# Nanobody design against a cyanobacterial HigB toxin

The target is a HigB family toxin from a type II toxin-antitoxin system of Cyanophyceae, possibly one domain of it. The binder is a 113-residue nanobody.

Target sequence: MELIGQYQLRKDAAKYGDTHRTIEAWMRVVEEAEWSNITQVRKTYPSADYVKGRTVFNIKGNSYRLITVIDYSLQIIVYETFLTHAEYDKYQF

Starting nanobody: DVQLQASGGGSVQAGGSLRLSCVASQNIDSFLYMGWYRQVPGSQRERVALISRYLSFYAGSVEGRFTISRDNAKNSIYLQMNNLKPEDSAVYYCRARRSRSYWGQGTQVTVSS

Here is the predicted structure of the unmutated complex.
């Protein structure tokens, strides 16, 4: 799939010193993926969640949440925001 | 039931500016994101810019020259196009994403050298 917002995702995740390798690995998986639905996303990322049109990935276990919007027909994934667990608890979708 | 109406296209000389507008028939906070696409005859539509509540994204070919913005009170997004080049000539389409995509009708932009 095509990832929209790679630069901003790298910048946002870099604020946390433990995320670089995990985010780069996630980006590579996304770029090579041909997901057609959330079930296929969950085969690669079993803890991925779908909330009000967003697909949410766990990063570094439960430490961070990566919020995205996937358009399966266009084969694009759009970065929305990168949150700590505490920020996610207060996030309004 | 969602309608998008794009406007503001026209003819300009290279180096000129245009401002595109897209008015939605519904509150634009209901969309996950909106954006502008463009198409030259015989080619696929290419993404120009996207905007969400938080972030804006641009194609590399327009970064630094184009600015996408929102006005929630007018249910509108805009594309300010500066330093226009002949290769920017295309039909420009507004798009909004919710459970599915909604497309506006195109507005023609023609940039002459």

The site lies mostly on strands, where target I4, V69 and V78 offer hydrophobic surface among the charged E2, R54, D71 and E80. Helical Q8 and loop residues including Y91 and Q92 also take part. Numbering is sequential along each chain and follows no antibody scheme. All structures and outcomes here are computed, and no binding has been measured.

## CDR1 and CDR2 across the strands

Round 1 makes L32->V in CDR1, where the leucine rests against target G53, R54 and V69. The mutation is predicted to be highly detrimental to binding. The variant has no reliable placement on the target, perhaps because the shorter valine cannot reach as far.

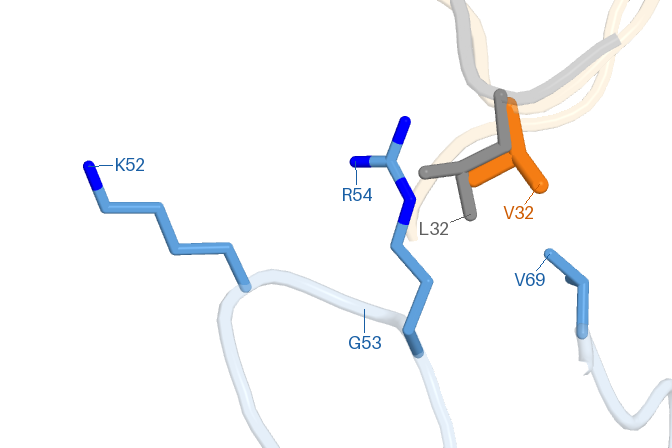
L32->V laid onto the earlier design's pose near target G53, R54 and V69, with the old side chain gray, the new one orange and target residues blue. Dashes in these pictures mark polar contacts in a single prediction; the text follows the consensus of the predictions, so the two can differ.

Round 2 combines Y33->W with L50->Y. Binder Y33 lies on target V69 and V78, while L50 in CDR2 grazes I4 and V78. Computationally, the variant binds far less favorably than the running best, and its position is uncertain. The bigger rings may crowd the patch, though neither can be singled out.

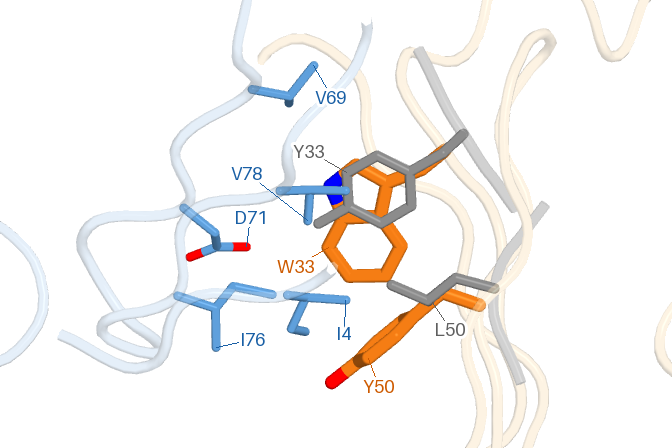
Y33->W and L50->Y near target I4, V69 and V78.

Round 3 makes R53->P in CDR2. The arginine hydrogen-bonds to the backbone of target Q92 but sits near the like charge of target R54. Following the mutation, predicted binding is reduced, and no dependable pose emerges. Proline removes the repulsion, but it cannot donate a hydrogen bond and may distort the loop.

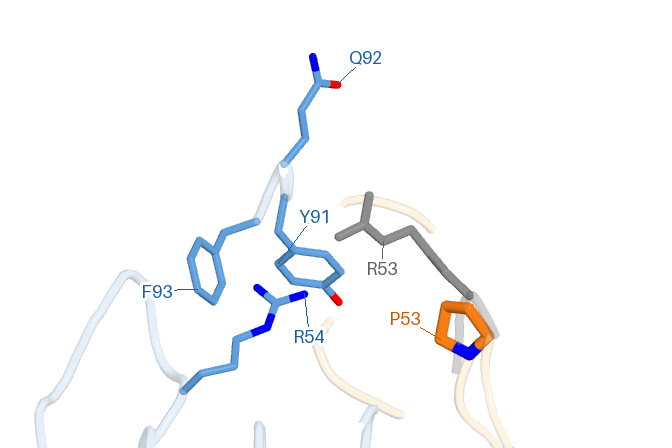
R53->P near target R54, Y91 and Q92.

Round 4 pairs L55->K with F57->G, both in CDR2. The leucine contacts target Q8 and Y79, and the phenylalanine covers I4 and G5. Modelled binding trails that of the running best by a wide margin, with no settled pose. Losing the ring is a plausible cause, but this round cannot separate the mutations.

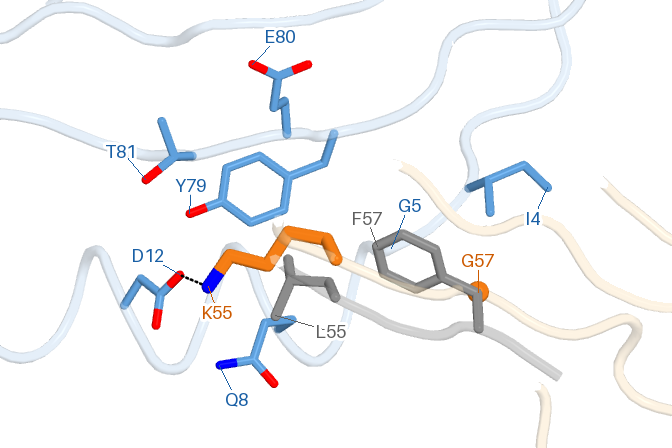
L55->K and F57->G near target I4, G5, Q8 and Y79.

Round 5 makes Y33->A, removing the ring that lies on target V69 and V78. This variant is predicted to be a much weaker binder and cannot be placed with confidence. A methyl group probably leaves the valines poorly covered.

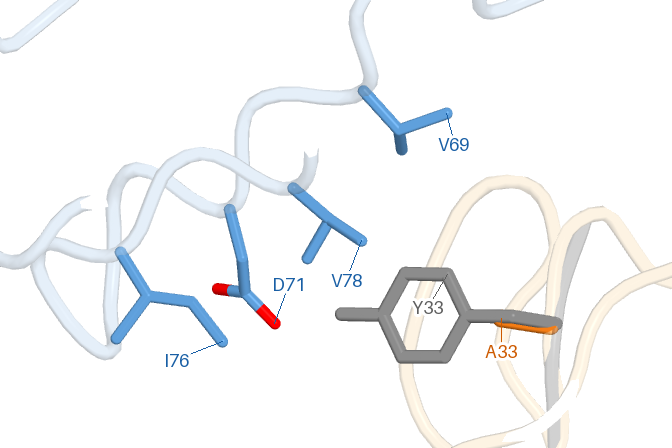
Y33->A laid onto the earlier design's pose near target V69 and V78.

## The CDR2 loop and its neighbors

Round 6 examines Y54->N with S99->D. Binder Y54 leans on target E80 and Y91, while S99 in CDR3 makes no lasting contact. Predicted binding is enhanced, and both mutations are carried forward. Neither new residue touches the target steadily, so the contacts do not explain the gain or show which is responsible.

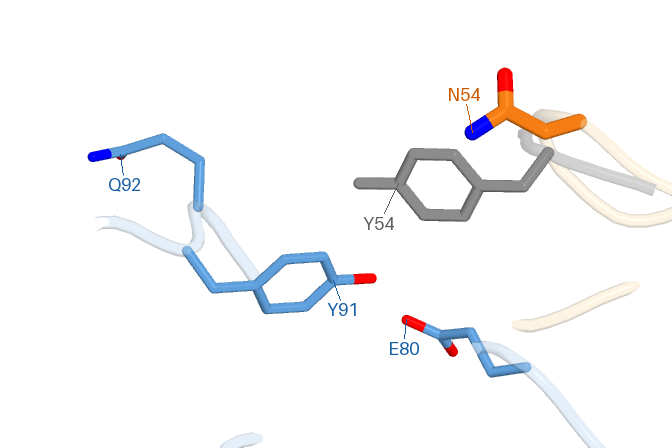
Y54->N near target E80, Y91 and Q92.

Round 7 makes L32->T and L55->T, replacing the leucines against target G53, R54 and V69 and against Q8 and Y79. The pair is predicted to harm binding greatly, and the pose is unresolved. Threonine is short and branched like the valine of round 1, so position 32 may be enough to account for this.

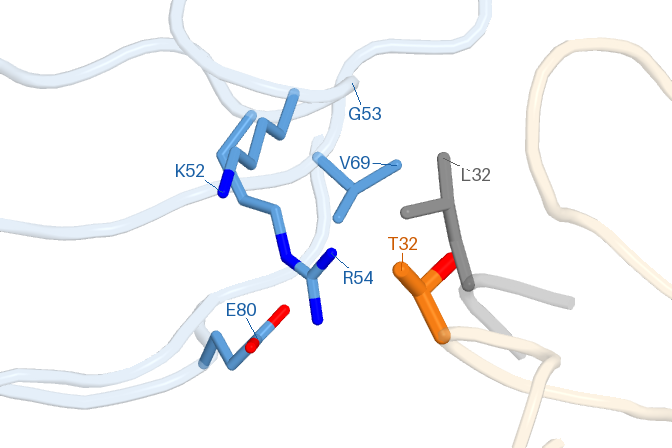
L32->T near target G53, R54 and V69.

Round 8 makes L50->S, where the leucine now rests on target I4. In the calculation, the variant binds much less favorably than the running best and finds no clear pose. Small, polar serine probably cannot fill the hydrophobic space that leucine occupies.

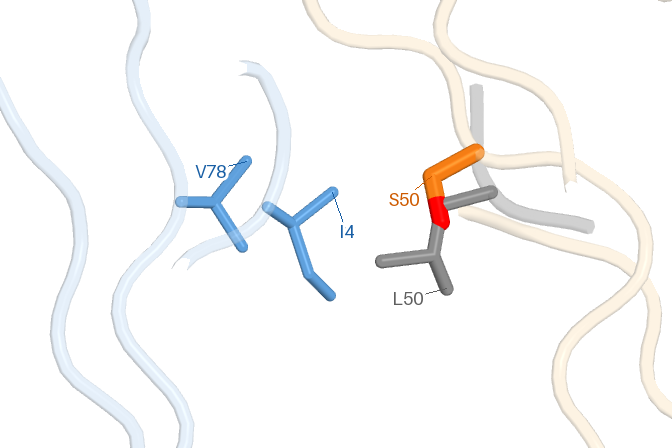
L50->S near target I4 and V78.

Round 9 combines R53->D with F57->Y. Binder R53, still near target R54 and bonded to the Q92 backbone, now also forms a salt bridge with E80. Binder F57 covers target I4, G5 and V78. Following these mutations, expected binding falls sharply, with no trustworthy pose. Aspartate could repel E80, or the tyrosine hydroxyl could be awkward to bury.

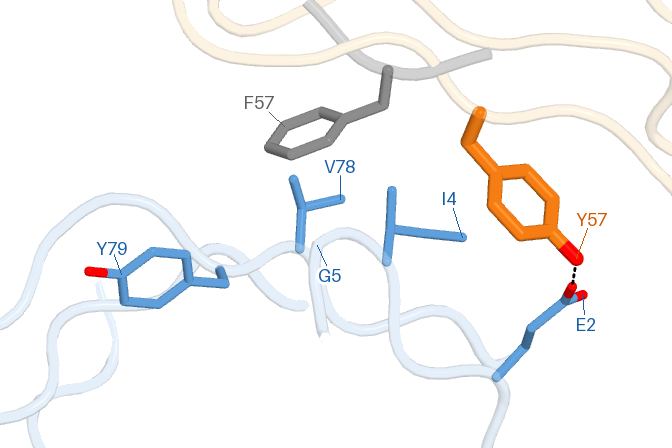
F57->Y near target I4, G5 and V78.

Round 10 makes L55->N, replacing the leucine against target Q8 and Y79. Predicted binding far surpasses that of the running best, and the mutation is kept. The asparagine hydrogen-bonds to the backbone of target E80, and binder N54 comes to rest on that residue too. Satisfying a backbone group, which a leucine side chain cannot do, likely helps anchor the loop.

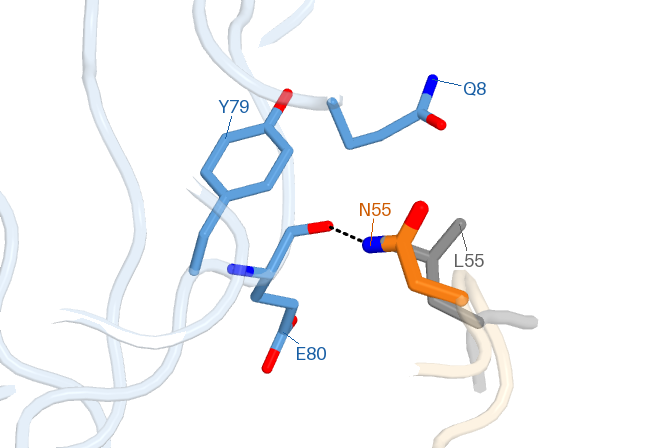
L55->N near target Q8, Y79 and E80.

Round 11 makes Y33->Q over target V69 and V78. The variant is expected to be a far weaker binder than the running best. Glutamine still reaches both valines, but binder L50 loses target V78 and binder N54 loses E80. Touching the valines seems insufficient: a flexible amide probably supports this surface less well than a flat ring.

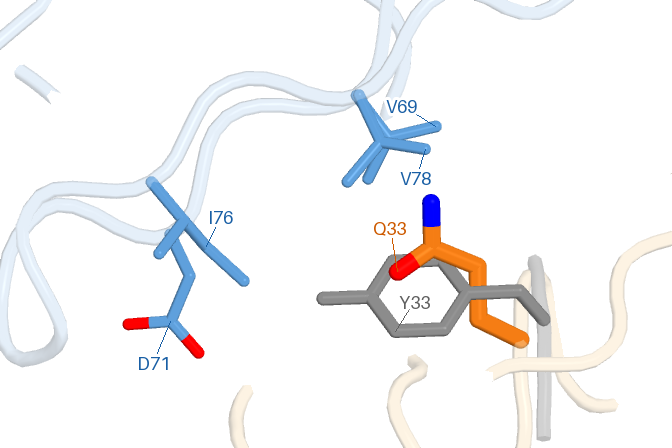
Y33->Q near target V69 and V78.

Round 12 examines N54->W, where the asparagine touches target E80. Modelled binding is essentially unaffected, and asparagine stays. Tryptophan contacts target E80, T81 and Y91 and hydrogen-bonds to Y91. These additions bring no evident benefit, suggesting that position 54 contributes little through packing.

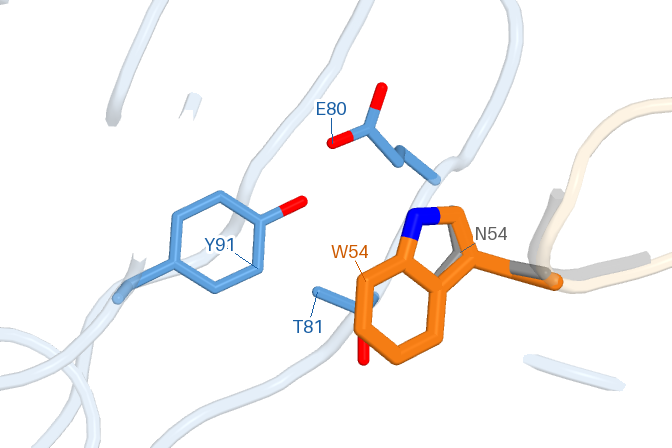
N54->W near target E80, T81 and Y91.

## Around target V78, D71 and E80

Round 13 makes L50->W, where the leucine sits on target I4 and V78. Applied to this binder, it is predicted to be very damaging, and no convincing pose results. Taken with the serine result, this suggests a space that needs filling but has no room for an indole ring.

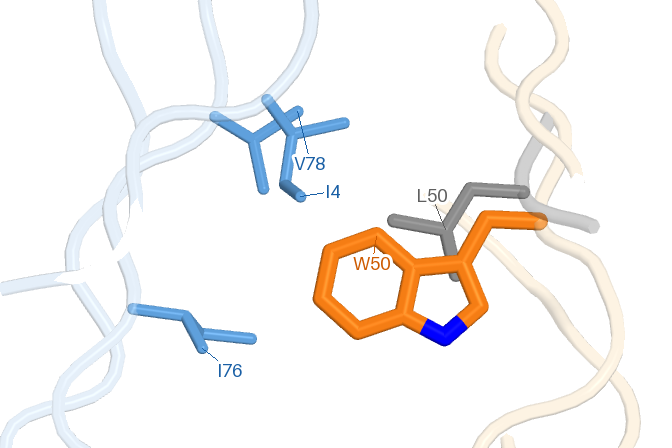
L50->W near target I4, I76 and V78.

Round 14 pairs L50->G with S101->Y. The leucine contacts target I4 and V78, and the CDR3 serine only brushes D71. Computed binding compares very unfavorably with the running best, and the placement is unreliable. Emptying position 50 could explain this, as with serine, leaving the tyrosine's effect unknown.

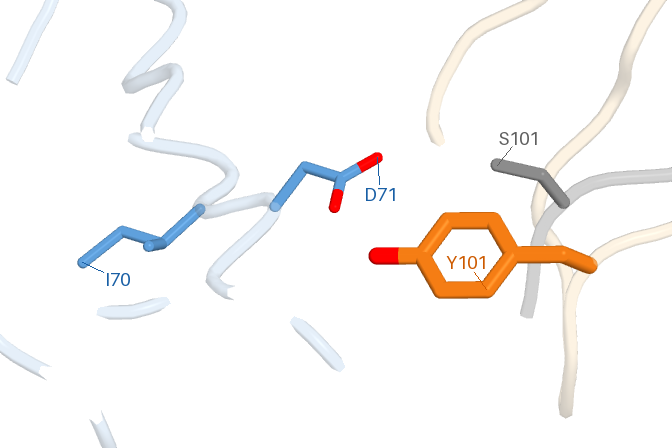
S101->Y near target I70 and D71.

Round 15 makes S52->I in CDR2, where the serine has no persistent target contact. Following the mutation, predicted binding is enhanced, and it joins the running best. Isoleucine nestles against target V69, V78 and E80, probably filling unused space over the valines. Binder R53 settles against target E80 and Y91 and regains its salt bridge with E80, while binder L50 loses I4 and N54 loses E80.

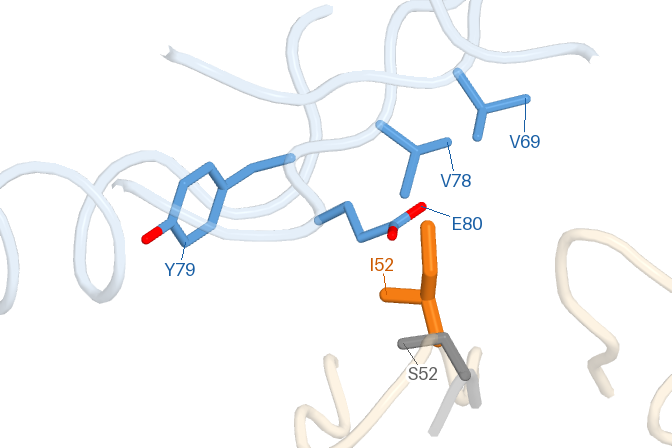
S52->I near target V69, V78 and E80.

Round 16 makes N55->K, replacing the asparagine bonded to the backbone of target E80. Predicted binding resembles that of the running best, so asparagine is retained. Lysine preserves the hydrogen bond and also lies along target Q8 and Y79, suggesting that the bond matters more than the packing. This tolerance also points to F57->G as the likelier problem in round 4, although the background differs.

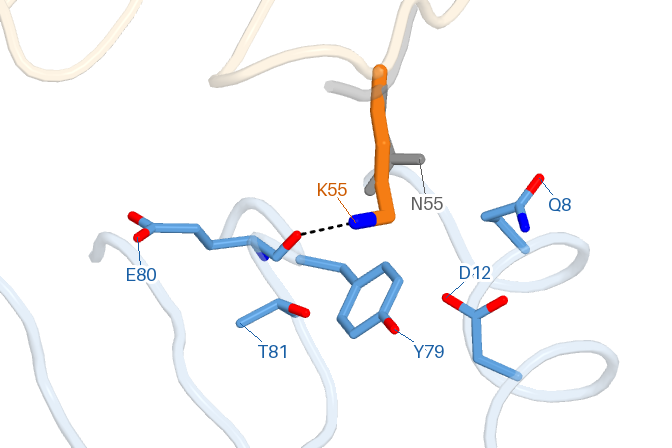
N55->K near target Q8, Y79 and E80.

Round 17 makes F57->D, where the ring now spans target I4, G5, Q8 and V78. The variant is modelled as a much weaker binder. Aspartate keeps only I4, and binder L50 shifts from target V78 to I4. A short, charged side chain is probably a poor cover for this largely nonpolar surface.

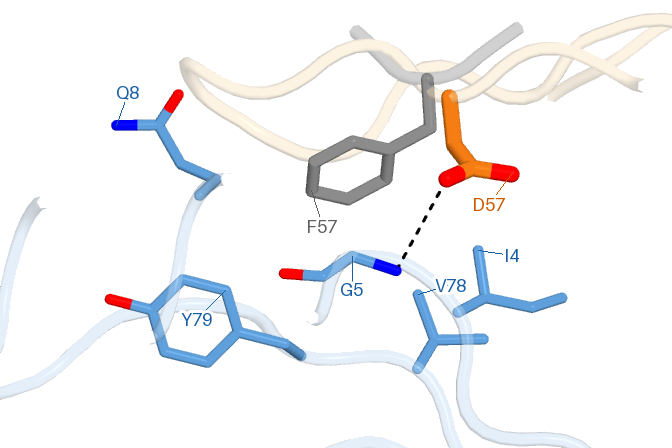
F57->D near target I4, G5, Q8 and V78.

Round 18 examines Y33->D with L50->I. The tyrosine covers target V69 and V78, and the leucine touches V78. Predicted binding is greatly diminished. Aspartate holds no steady contact, and isoleucine meets target L74 instead of V78. Losing the ring fits the earlier results at position 33, so isoleucine's share is unclear.

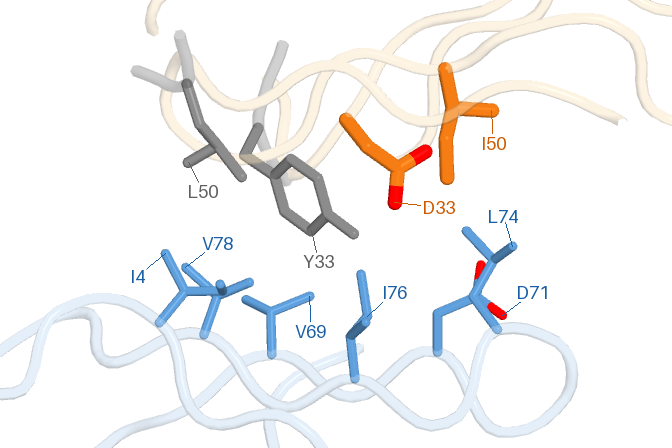
Y33->D and L50->I near target V69, L74 and V78.

## What the target wants from a binder

The overall best is the round 15 design, carrying S52->I, Y54->N, L55->N and S99->D. It is predicted to bind far better than the start, with a confidently modelled interface.

Final nanobody: DVQLQASGGGSVQAGGSLRLSCVASQNIDSFLYMGWYRQVPGSQRERVALIIRNNSFYAGSVEGRFTISRDNAKNSIYLQMNNLKPEDSAVYYCRARRDRSYWGQGTQVTVSS

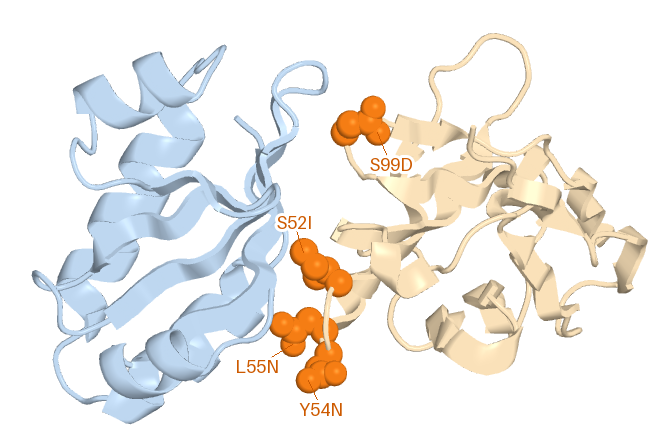
The final complex, with the target pale blue, the binder pale orange and side chains that differ from the start as orange spheres.

The predictions favor closely fitted hydrophobic cover over target I4, V69 and V78. On the binder, that means leucine at 32 and 50, isoleucine at 52, tyrosine at 33 and phenylalanine at 57.

Beside this patch, they favor a hydrogen-bond donor at binder position 55 for the backbone of target E80, with asparagine and lysine about equal. Binder R53 links to target E80, Y91 and Q92, which appears to outweigh its closeness to target R54. Position 54 accepts asparagine or tryptophan. Salt bridges from binder R47 to target E2, and from R95 and R97 to D71, appear in both the starting and final designs, though no round tests them.

The predictions disfavor shortening binder L32, putting small or polar residues at 33 or 57, shrinking or enlarging L50, and placing proline at 53. Extra contacts alone do not ensure better predicted binding, and the clearest gains come with a backbone hydrogen bond and with filling the space over the target's valines.